# Fitting a helical minibinder to an Exportin-1/Importin-beta-like surface

A protein surface rich in leucine, methionine and phenylalanine, with charged residues at its edges, poses a problem of both shape and solvation: a binder must cover the nonpolar patch without stranding charges away from water. The target here was such a surface on an Exportin-1/Importin-beta-like domain-containing protein from Galliformes, possibly one domain of a larger chain. All structures were modeled, so every effect on binding is a prediction rather than a measurement.

Target sequence: MFLQENSQNAPLVHATLETLLRFLNWIPLGYIFETKLISTLIYKFLNVPMFRNVSLKCLTEIAGVSVSQYEEQFVTLFTLTMMQLKQVMFY

Starting binder, 87 residues: FKALKKLLSKVVEVIIEKEPSEEVFKMIDKFLGILALYAYSKNPEEAEEYMEKKVEKADDESAEEKIKALEKLLEELEKFIERNKKR

The predicted pose of the binder on its target:
Amino acid sequence: MFLQENSQNAPLVHATLETLLRFLNWIPLGYIFETKLISTLIYKFLNVPMFRNVSLKCLTEIAGVSVSQYEEQFVTLFTLTMMQLKQVMFY
Amino acid sequence: FKALKKLLSKVVEVIIEKEPSEEVFKMIDKFLGILALYAYSKNPEEAEEYMEKKVEKADDESAEEKIKALEKLLEELEKFIERNKKR
């Protein structure tokens, strides 16, 4: 994964996010929750209009592959995502 | 939980397709309320932590009443999303 390796290069970051989106359903959910992937999507990439839509798609895909075992984690994910969207889209 | 995932997907579709507006803001706010109620019914300790930061605590409602409110809000948000899509 290319998390934060090339955060200064916007086209590369966008391509990395698109690649991540395509492979999210192959990544074990425990691994996704054990990394900084979710916090980076919410607190870094949603702030940047260029990455916002692909980042939302990634977060939605993570939610789509969720199982009831991680229900609490996904409720937290949805809450933090919506809170951040309110901040960045309206302020 | 299945209904909540569907609602998230629909909310994201609206956010991606629509420009920021008061209607989108209210929809996001309503979804946040639904998430808080859902978390509270499933995990009261975590819900209290999140409500402390965002929303004043709702008092004196039973879990069953909160679940009914959640179901109604989910239907209302679904209708809102449908109205904002072209027919």
């Amino acid at each position: 994964m290319f998390l934060q390796e090339n955060s200064q290069n916007a086209p590369l970051v966008h391509a990395t996010l698109e690649t991540l989106l395509r492979f999210l359903n192959w990544i074990p959910l425990g691994y996704i929750f054990e990394t900084k992937l979710i916090s980076t999507l919410i607190y870094k990439f949603l702030n940047v209009p260029m990455f916002r839509n692909v980042s939302l798609k990634c977060l939605t895909e993570i939610a789509g592959v969720s199982v009831s075992q991680y229900e609490e984690q996904f409720v937290t994910l949805f809450t933090l995502t919506m809170m951040q969207l309110k901040q960045v889209m309206f302020y | 939980f299945k209904a909540l995932k569907k609602l998230l997907s629909k909310v994201v579709e609206v956010i991606i397709e629509k420009e920021p507006s008061e209607e989108v803001f209210k929809m996001i706010d309503k979804f946040l309320g639904i998430l808080a109620l859902y978390a509270y019914s499933k995990n009261p300790e975590e819900a209290e932590e999140y409500m402390e930061k965002k929303v004043e605590k709702a008092d004196d409602e039973s879990a069953e009443e909160k679940i009914k409110a959640l179901e109604k809000l989910l239907e209302e948000l679904e209708k809102f999303i449908e109205r904002n899509k072209k027919r």

The binder's first two helices lay across the site. Each step edited the current lead, initially this design, and was compared with it.

## Step 1: F25E + P44R

Binder Phe25, in helix 2, packed against target Lys86 and Phe90, while Pro44 in helix 3 had no steady contact. Predicted affinity rose, and the pair was kept. Glu25 touched the same two residues, and Arg44 grazed target Glu71 and Glu72. Each edit put a charge near an opposite one, so either may have helped.

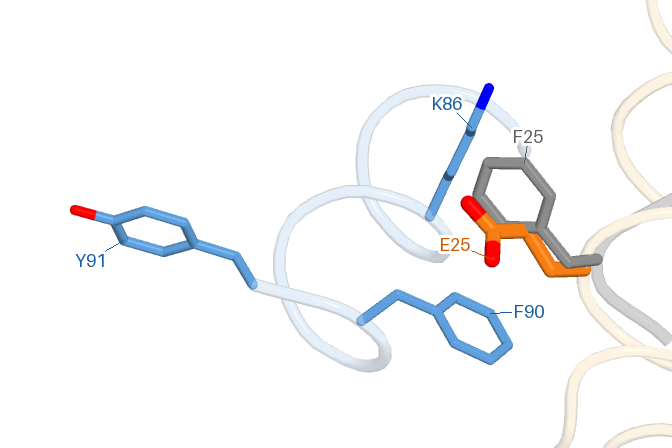
F25E beside target Lys86, Phe90 and Tyr91, with the old side chain gray, the new one orange and target residues blue. Throughout, dashed lines are the polar contacts of just the one model drawn; the description keeps to bonds found in a majority of the models.

## Step 2: S9T + I15N + E25S + I28V

Binder Ile15 rested on target Met82, Leu85 and Met89, Ile28 on Met82 and Phe90, and Glu25 on Lys86 and Phe90. Ser9 only brushed target Thr60. Predicted affinity fell sharply, and no reliable binding pose emerged. A polar amide at 15 and a shorter chain at 28 plausibly undermined the nonpolar interface, though the four edits could not be separated.

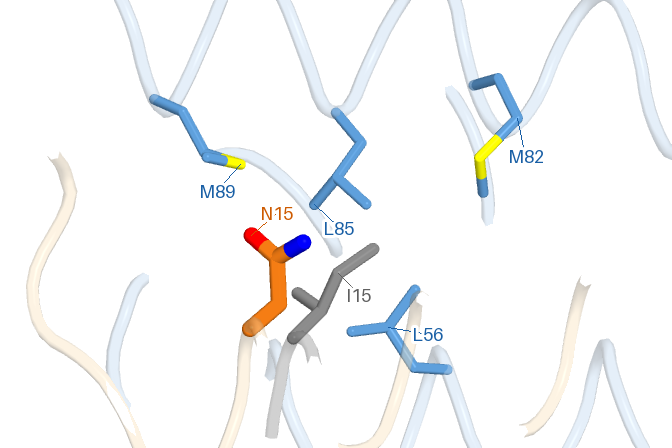
I15N with target Leu56, Met82, Leu85 and Met89.

## Step 3: F1M

Phe1, at the binder's N-terminus, lay against target Ser66, Glu71 and Phe74. With methionine there, predicted affinity rose, giving a new lead. Met1 retained Glu71 and Phe74, binder Lys5 gained a hydrogen bond to the target's Ala63 backbone, and Arg44 gained a salt bridge to target Glu72. The flexible chain may have let its neighbors settle more favorably.

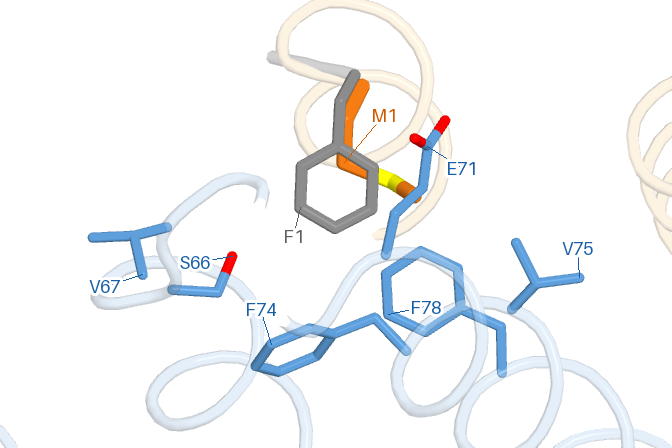
F1M with target Ser66, Glu71, Phe74 and Phe78.

## Step 4: I16V + P20N + Y38L

Binder Ile16 touched target Asn53 and Lys57, loop residue Pro20 covered Met89 and Phe90, and Tyr38 packed on Val75 while hydrogen bonding to Glu71. The combination was dropped because predicted affinity fell. Val16 kept only Asn53, Asn20 barely reached its partners, and Leu38 lost steady contact. The cost was probably spread over several sites.

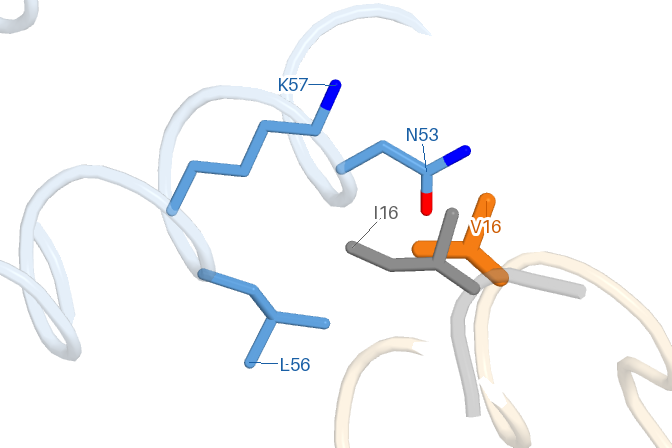
I16V with target Asn53, Leu56 and Lys57.

## Step 5: P20A + F31S + R44K

In the current lead, Pro20 met target Met89 and Phe90, Phe31 met Met82, and Arg44 formed salt bridges with Glu71 and Glu72. Predicted affinity held roughly level, so the lead stayed. Ala20 kept Phe90, Ser31 still touched Met82, and Lys44 made no steady contact. Either the lost interactions were dispensable, or new packing by binder Lys5 and Ile16 offset them.

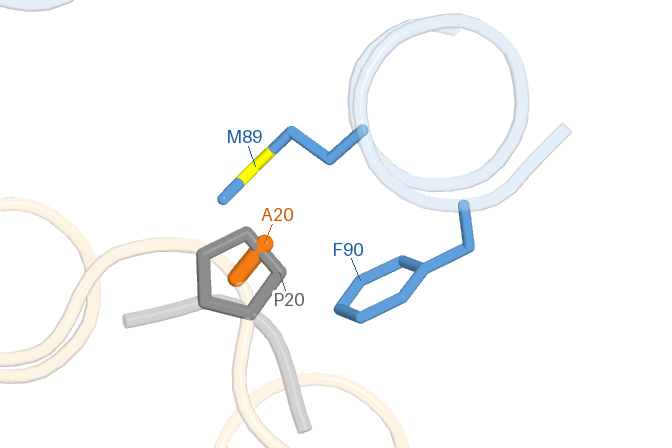
P20A with target Met89 and Phe90.

## Step 6: I16T

Ile16, in binder helix 1, packed against target Asn53 and Lys57. This edit alone made predicted affinity fall steeply, leaving no trustworthy pose. Threonine keeps the branching but is shorter and carries a hydroxyl, which suggested that the position needed nonpolar reach despite its polar partners.

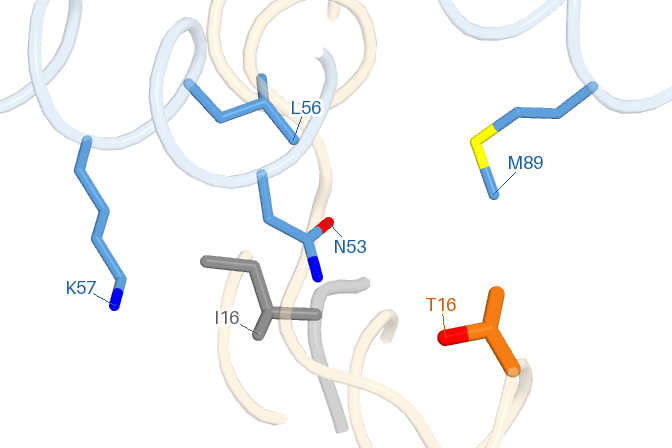
I16T laid onto the earlier design's pose, with target Asn53, Leu56, Lys57 and Met89.

## Step 7: M1Y + K5L + S21M

Binder Met1 contacted target Glu71 and Phe74, and Ser21 skimmed Phe90. Lys5 packed on target Ala63 and Phe78 and hydrogen bonded to Ala63 and Ser66. A fall in predicted affinity left the lead unchanged. Tyr1 added target Phe78 and a hydrogen bond to the Ala63 backbone, while Met21 remained peripheral. Leu5 touched Ala63 and Gly64 but could not replace lysine's hydrogen bonds, a likely source of the loss.

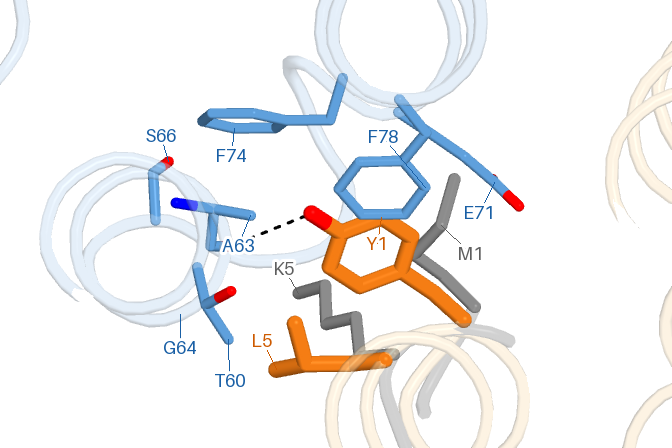
M1Y and K5L with target Ala63, Gly64, Ser66, Glu71, Phe74 and Phe78.

## Step 8: L4V + K5Q + L32K

Binder Leu4 sat on target Phe78, Lys5 bonded to Ala63 and Ser66, and Leu32 lay across Thr79, Met82 and Met83. Predicted affinity fell, and none of the three was retained. Val4 still reached Phe78, but Gln5 kept only the Ala63 hydrogen bond. Lys32 lost Thr79 and brought a positive charge close to target Lys86, where repulsion may have added to the cost.

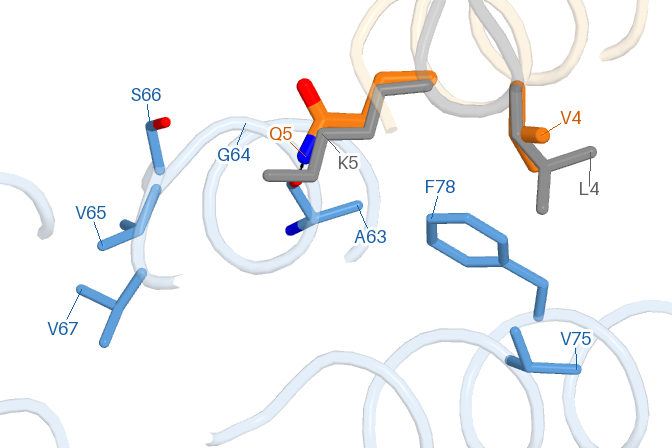
K5Q and L4V with target Ala63, Gly64, Ser66 and Phe78.

## Step 9: V12S + I16W + L32F

Binder Val12 rested on target Leu56, Ile16 on Asn53 and Lys57, and Leu32 on Thr79, Met82 and Met83. The fall in predicted affinity was large, and the variant could not be placed with confidence. Two bulky rings may have crowded the interface while serine weakened a nonpolar contact.

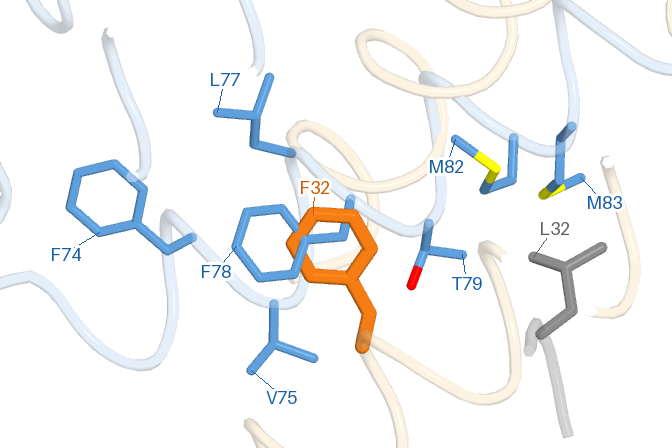
L32F laid onto the earlier design's pose, with target Phe78, Thr79, Met82 and Met83.

## Step 10: L8F

Leu8, in binder helix 1, touched target Thr60 and Phe78. Predicted affinity rose, and this variant became the current lead. Phe8 kept both partners and added Leu59, Ala63, Leu77, Thr81 and Met82. The ring apparently filled a largely nonpolar pocket that leucine had only partly occupied, outweighing hydrogen bonds lost at binder Lys5 and Tyr38.

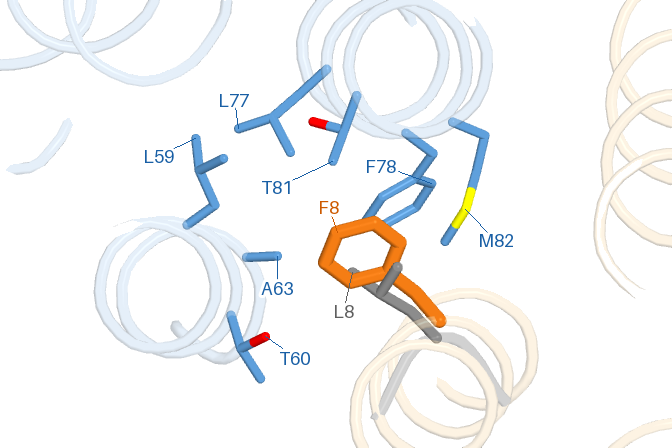
L8F among target Leu59, Thr60, Ala63, Leu77, Phe78, Thr81 and Met82.

## Step 11: S21T + D60G

Both edits were in binder loops, where Ser21 grazed target Phe90 and Asp60 had no steady contact. A rise in predicted affinity carried both forward. Neither new residue gained a partner, although binder Leu4 picked up target Phe78 and Ile15 regained Leu85. Any benefit was probably indirect.

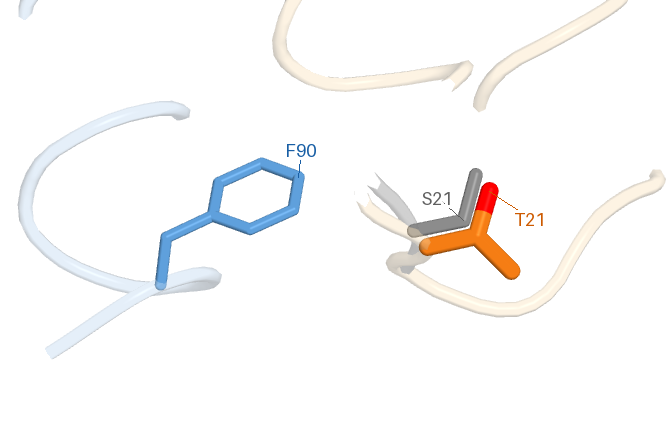
S21T near target Phe90.

## Step 12: F8Q + I28V

Binder Phe8 occupied the pocket around target Phe78, and Ile28 packed on Met82, Lys86 and Phe90. Predicted affinity fell far below that of the lead. Gln8 reached only Phe78 and Met82, and Val28 scarcely touched its former partners. Both edits removed nonpolar bulk, and an amide in the pocket would likely be costly to desolvate.

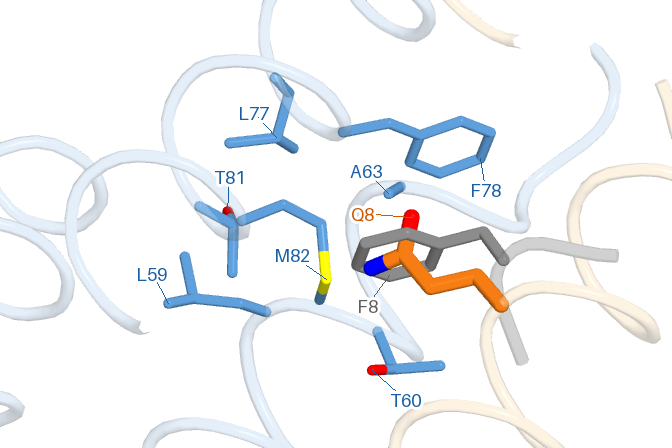
F8Q among target Thr60, Ala63, Leu77, Phe78, Thr81 and Met82.

## Step 13: E19G + I34V + Y50F

Binder Glu19 in the loop, Ile34 in helix 2 and Tyr50 in helix 3 all lacked steady target contacts. Predicted affinity rose, and all three edits joined the lead. Gly19 just brushed target Met89, while Val34 and Phe50 stayed off the interface. The contacts did not explain the gain.

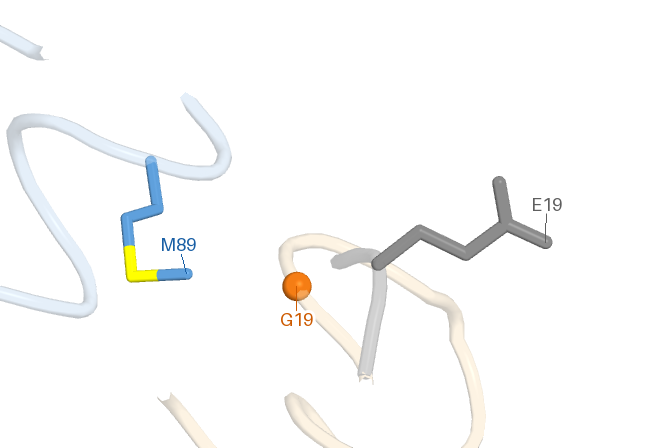
E19G near target Met89.

## Step 14: K5V + D29W + R44K

Binder Lys5 hydrogen bonded to the backbone of target Ala63 and Val65, while Asp29 paired with Lys86 and Arg44 with Glu71 and Glu72. Predicted affinity fell, so the lead stood. Val5 and Trp29 offered only packing, and Lys44 barely met Glu71. Since R44K had been part of an essentially neutral variant in step 5, the polar bonds lost at 5 and 29 were the likelier cause.

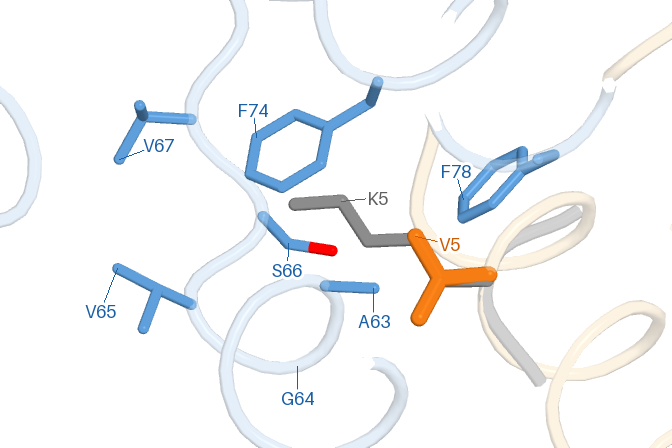
K5V with target Ala63, Val65, Phe74 and Phe78.

## Step 15: M1I + I15V + P20M + Y38L

Binder Met1 touched target Glu71 and Phe74, and Tyr38 touched Val75. At the other end, Ile15 lay on target Met82, Leu85 and Met89, and Pro20 on Met89 and Phe90. Together the edits produced a steep fall in predicted affinity. Ile1 lost Phe74, Leu38 disengaged, and Val15 shifted to Leu56 and Leu85. Met20, along with binder Val24 and Ile28, lost target Phe90, suggesting that the binder had slipped off that ring.

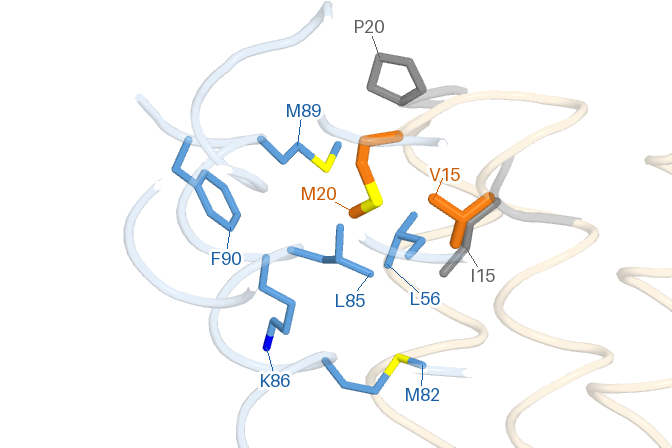
I15V and P20M with target Leu56, Met82, Leu85, Met89 and Phe90.

## Step 16: I16Q + L32W + L35Y

Binder Ile16 packed on target Asn53, Leu56 and Lys57, Leu32 on Thr79, Met82 and Met83, and Leu35 on Phe78. Predicted affinity fell heavily. Gln16 hydrogen bonded to the Asn53 backbone but lost Lys57, Trp32 kept the same partners, and Tyr35 added Thr79. A polar residue at 16 may have been costly, as in step 6, or the rings may have wedged helix 2 outward.

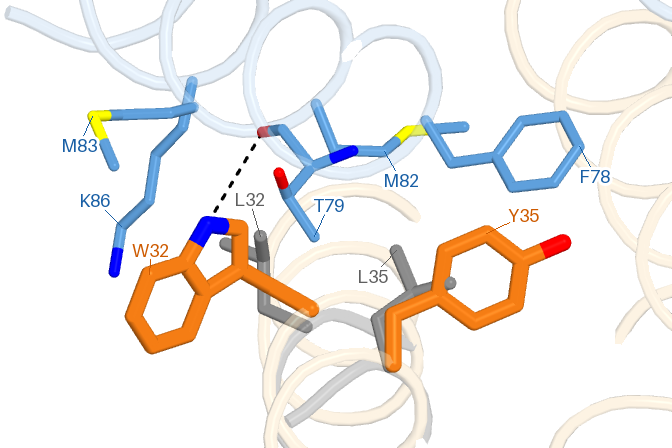
L32W and L35Y with target Phe78, Thr79, Met82 and Met83.

## Step 17: L4I + F31L

Binder Leu4 contacted target Phe78, and Phe31 contacted Met82. The lead was retained, as predicted affinity fell. Ile4 and Leu31 kept those partners, leaving no clear explanation. Position 31 had accepted serine in step 5, so branching near the backbone at 4 was a tentative suspect.

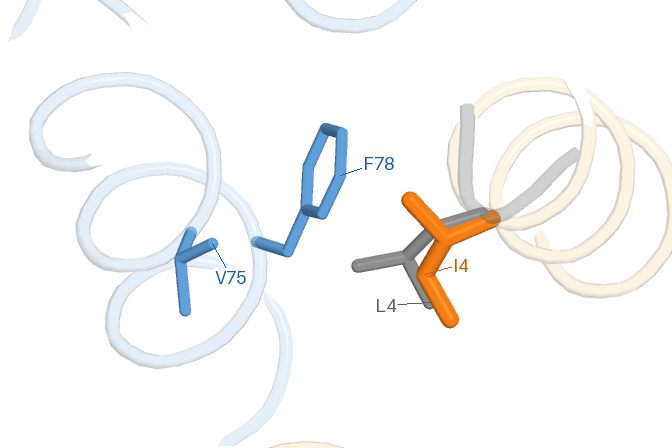
L4I with target Val75 and Phe78.

## Step 18: K6R + V12T

Binder Lys6 had no steady contact, and Val12 packed on target Leu56. Predicted affinity was essentially unchanged, and the pair was not adopted. Arg6 stayed clear of the target, while Thr12 kept Leu56 and hydrogen bonded to target Thr60. That bond may just have repaid the cost of burying a hydroxyl.

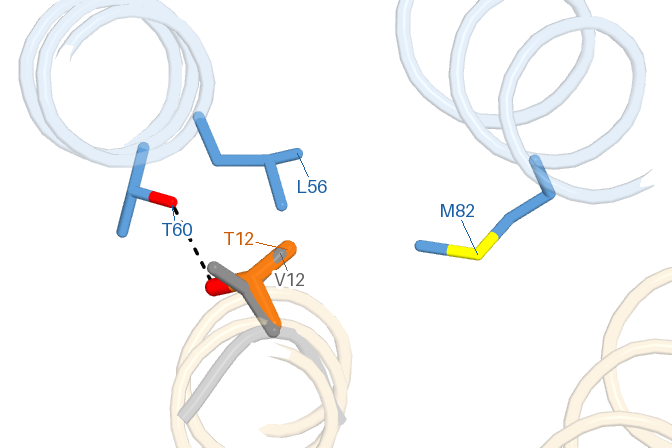
V12T with target Leu56, Thr60 and Met82.

## Step 19: I15V + V24I + N84L + K85E

Binder Ile15 touched target Met82, Leu85 and Met89, and Val24 touched Phe90. Asn84 and Lys85, in binder helix 4, made no steady contact. Predicted affinity rose, and the set was kept. Val15 held only Met89, Ile24 stayed on Phe90, and Leu84 and Glu85 remained off the interface. The contacts did not account for the rise, but I15V alone now seemed unlikely to explain step 15.

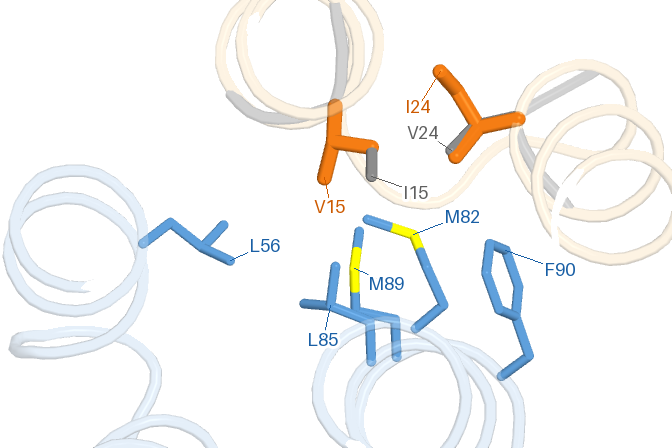
I15V and V24I with target Met82, Leu85, Met89 and Phe90.

## The resulting design

The step 19 design was the best overall, with a confidently modeled interface and predicted affinity far above the start. It carried F1M + L8F + I15V + E19G + S21T + V24I + F25E + I34V + P44R + Y50F + D60G + N84L + K85E.

Final sequence: MKALKKLFSKVVEVVIEKGPTEEIEKMIDKFLGVLALYAYSKNREEAEEFMEKKVEKADGESAEEKIKALEKLLEELEKFIERLEKR

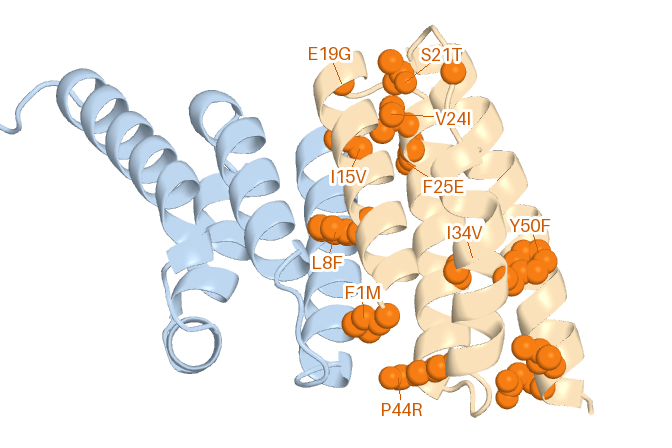
The whole final complex, with the target pale blue, the binder pale orange and side chains that differ from the start as orange spheres.

## What this target wants

The predictions favored a nonpolar core with closely fitted side chains. The clearest evidence came from single edits: phenylalanine over leucine at binder position 8, in the pocket by target Phe78 and Met82, isoleucine over threonine at 16, and methionine over phenylalanine at 1. Combined edits supported leucine at binder positions 4, 32 and 35 and isoleucine at 28, covering target Phe78 through Met83. The best design also met target Leu56 with Val12, and Met89 and Phe90 with Val15, Pro20 and Ile24.

At the rim, the models favored binder Lys5 bonding to the target backbone around Ala63, and an acid near target Lys86. Binder Arg44 complemented target Glu71 and Glu72 but appeared less essential.

The predictions argued against polar residues at binder positions 8, 15 and 16, valine at 28, leucine at 38, and large rings or a positive charge at 32. Except for threonine at 16, these cautions rested on edits made in combination.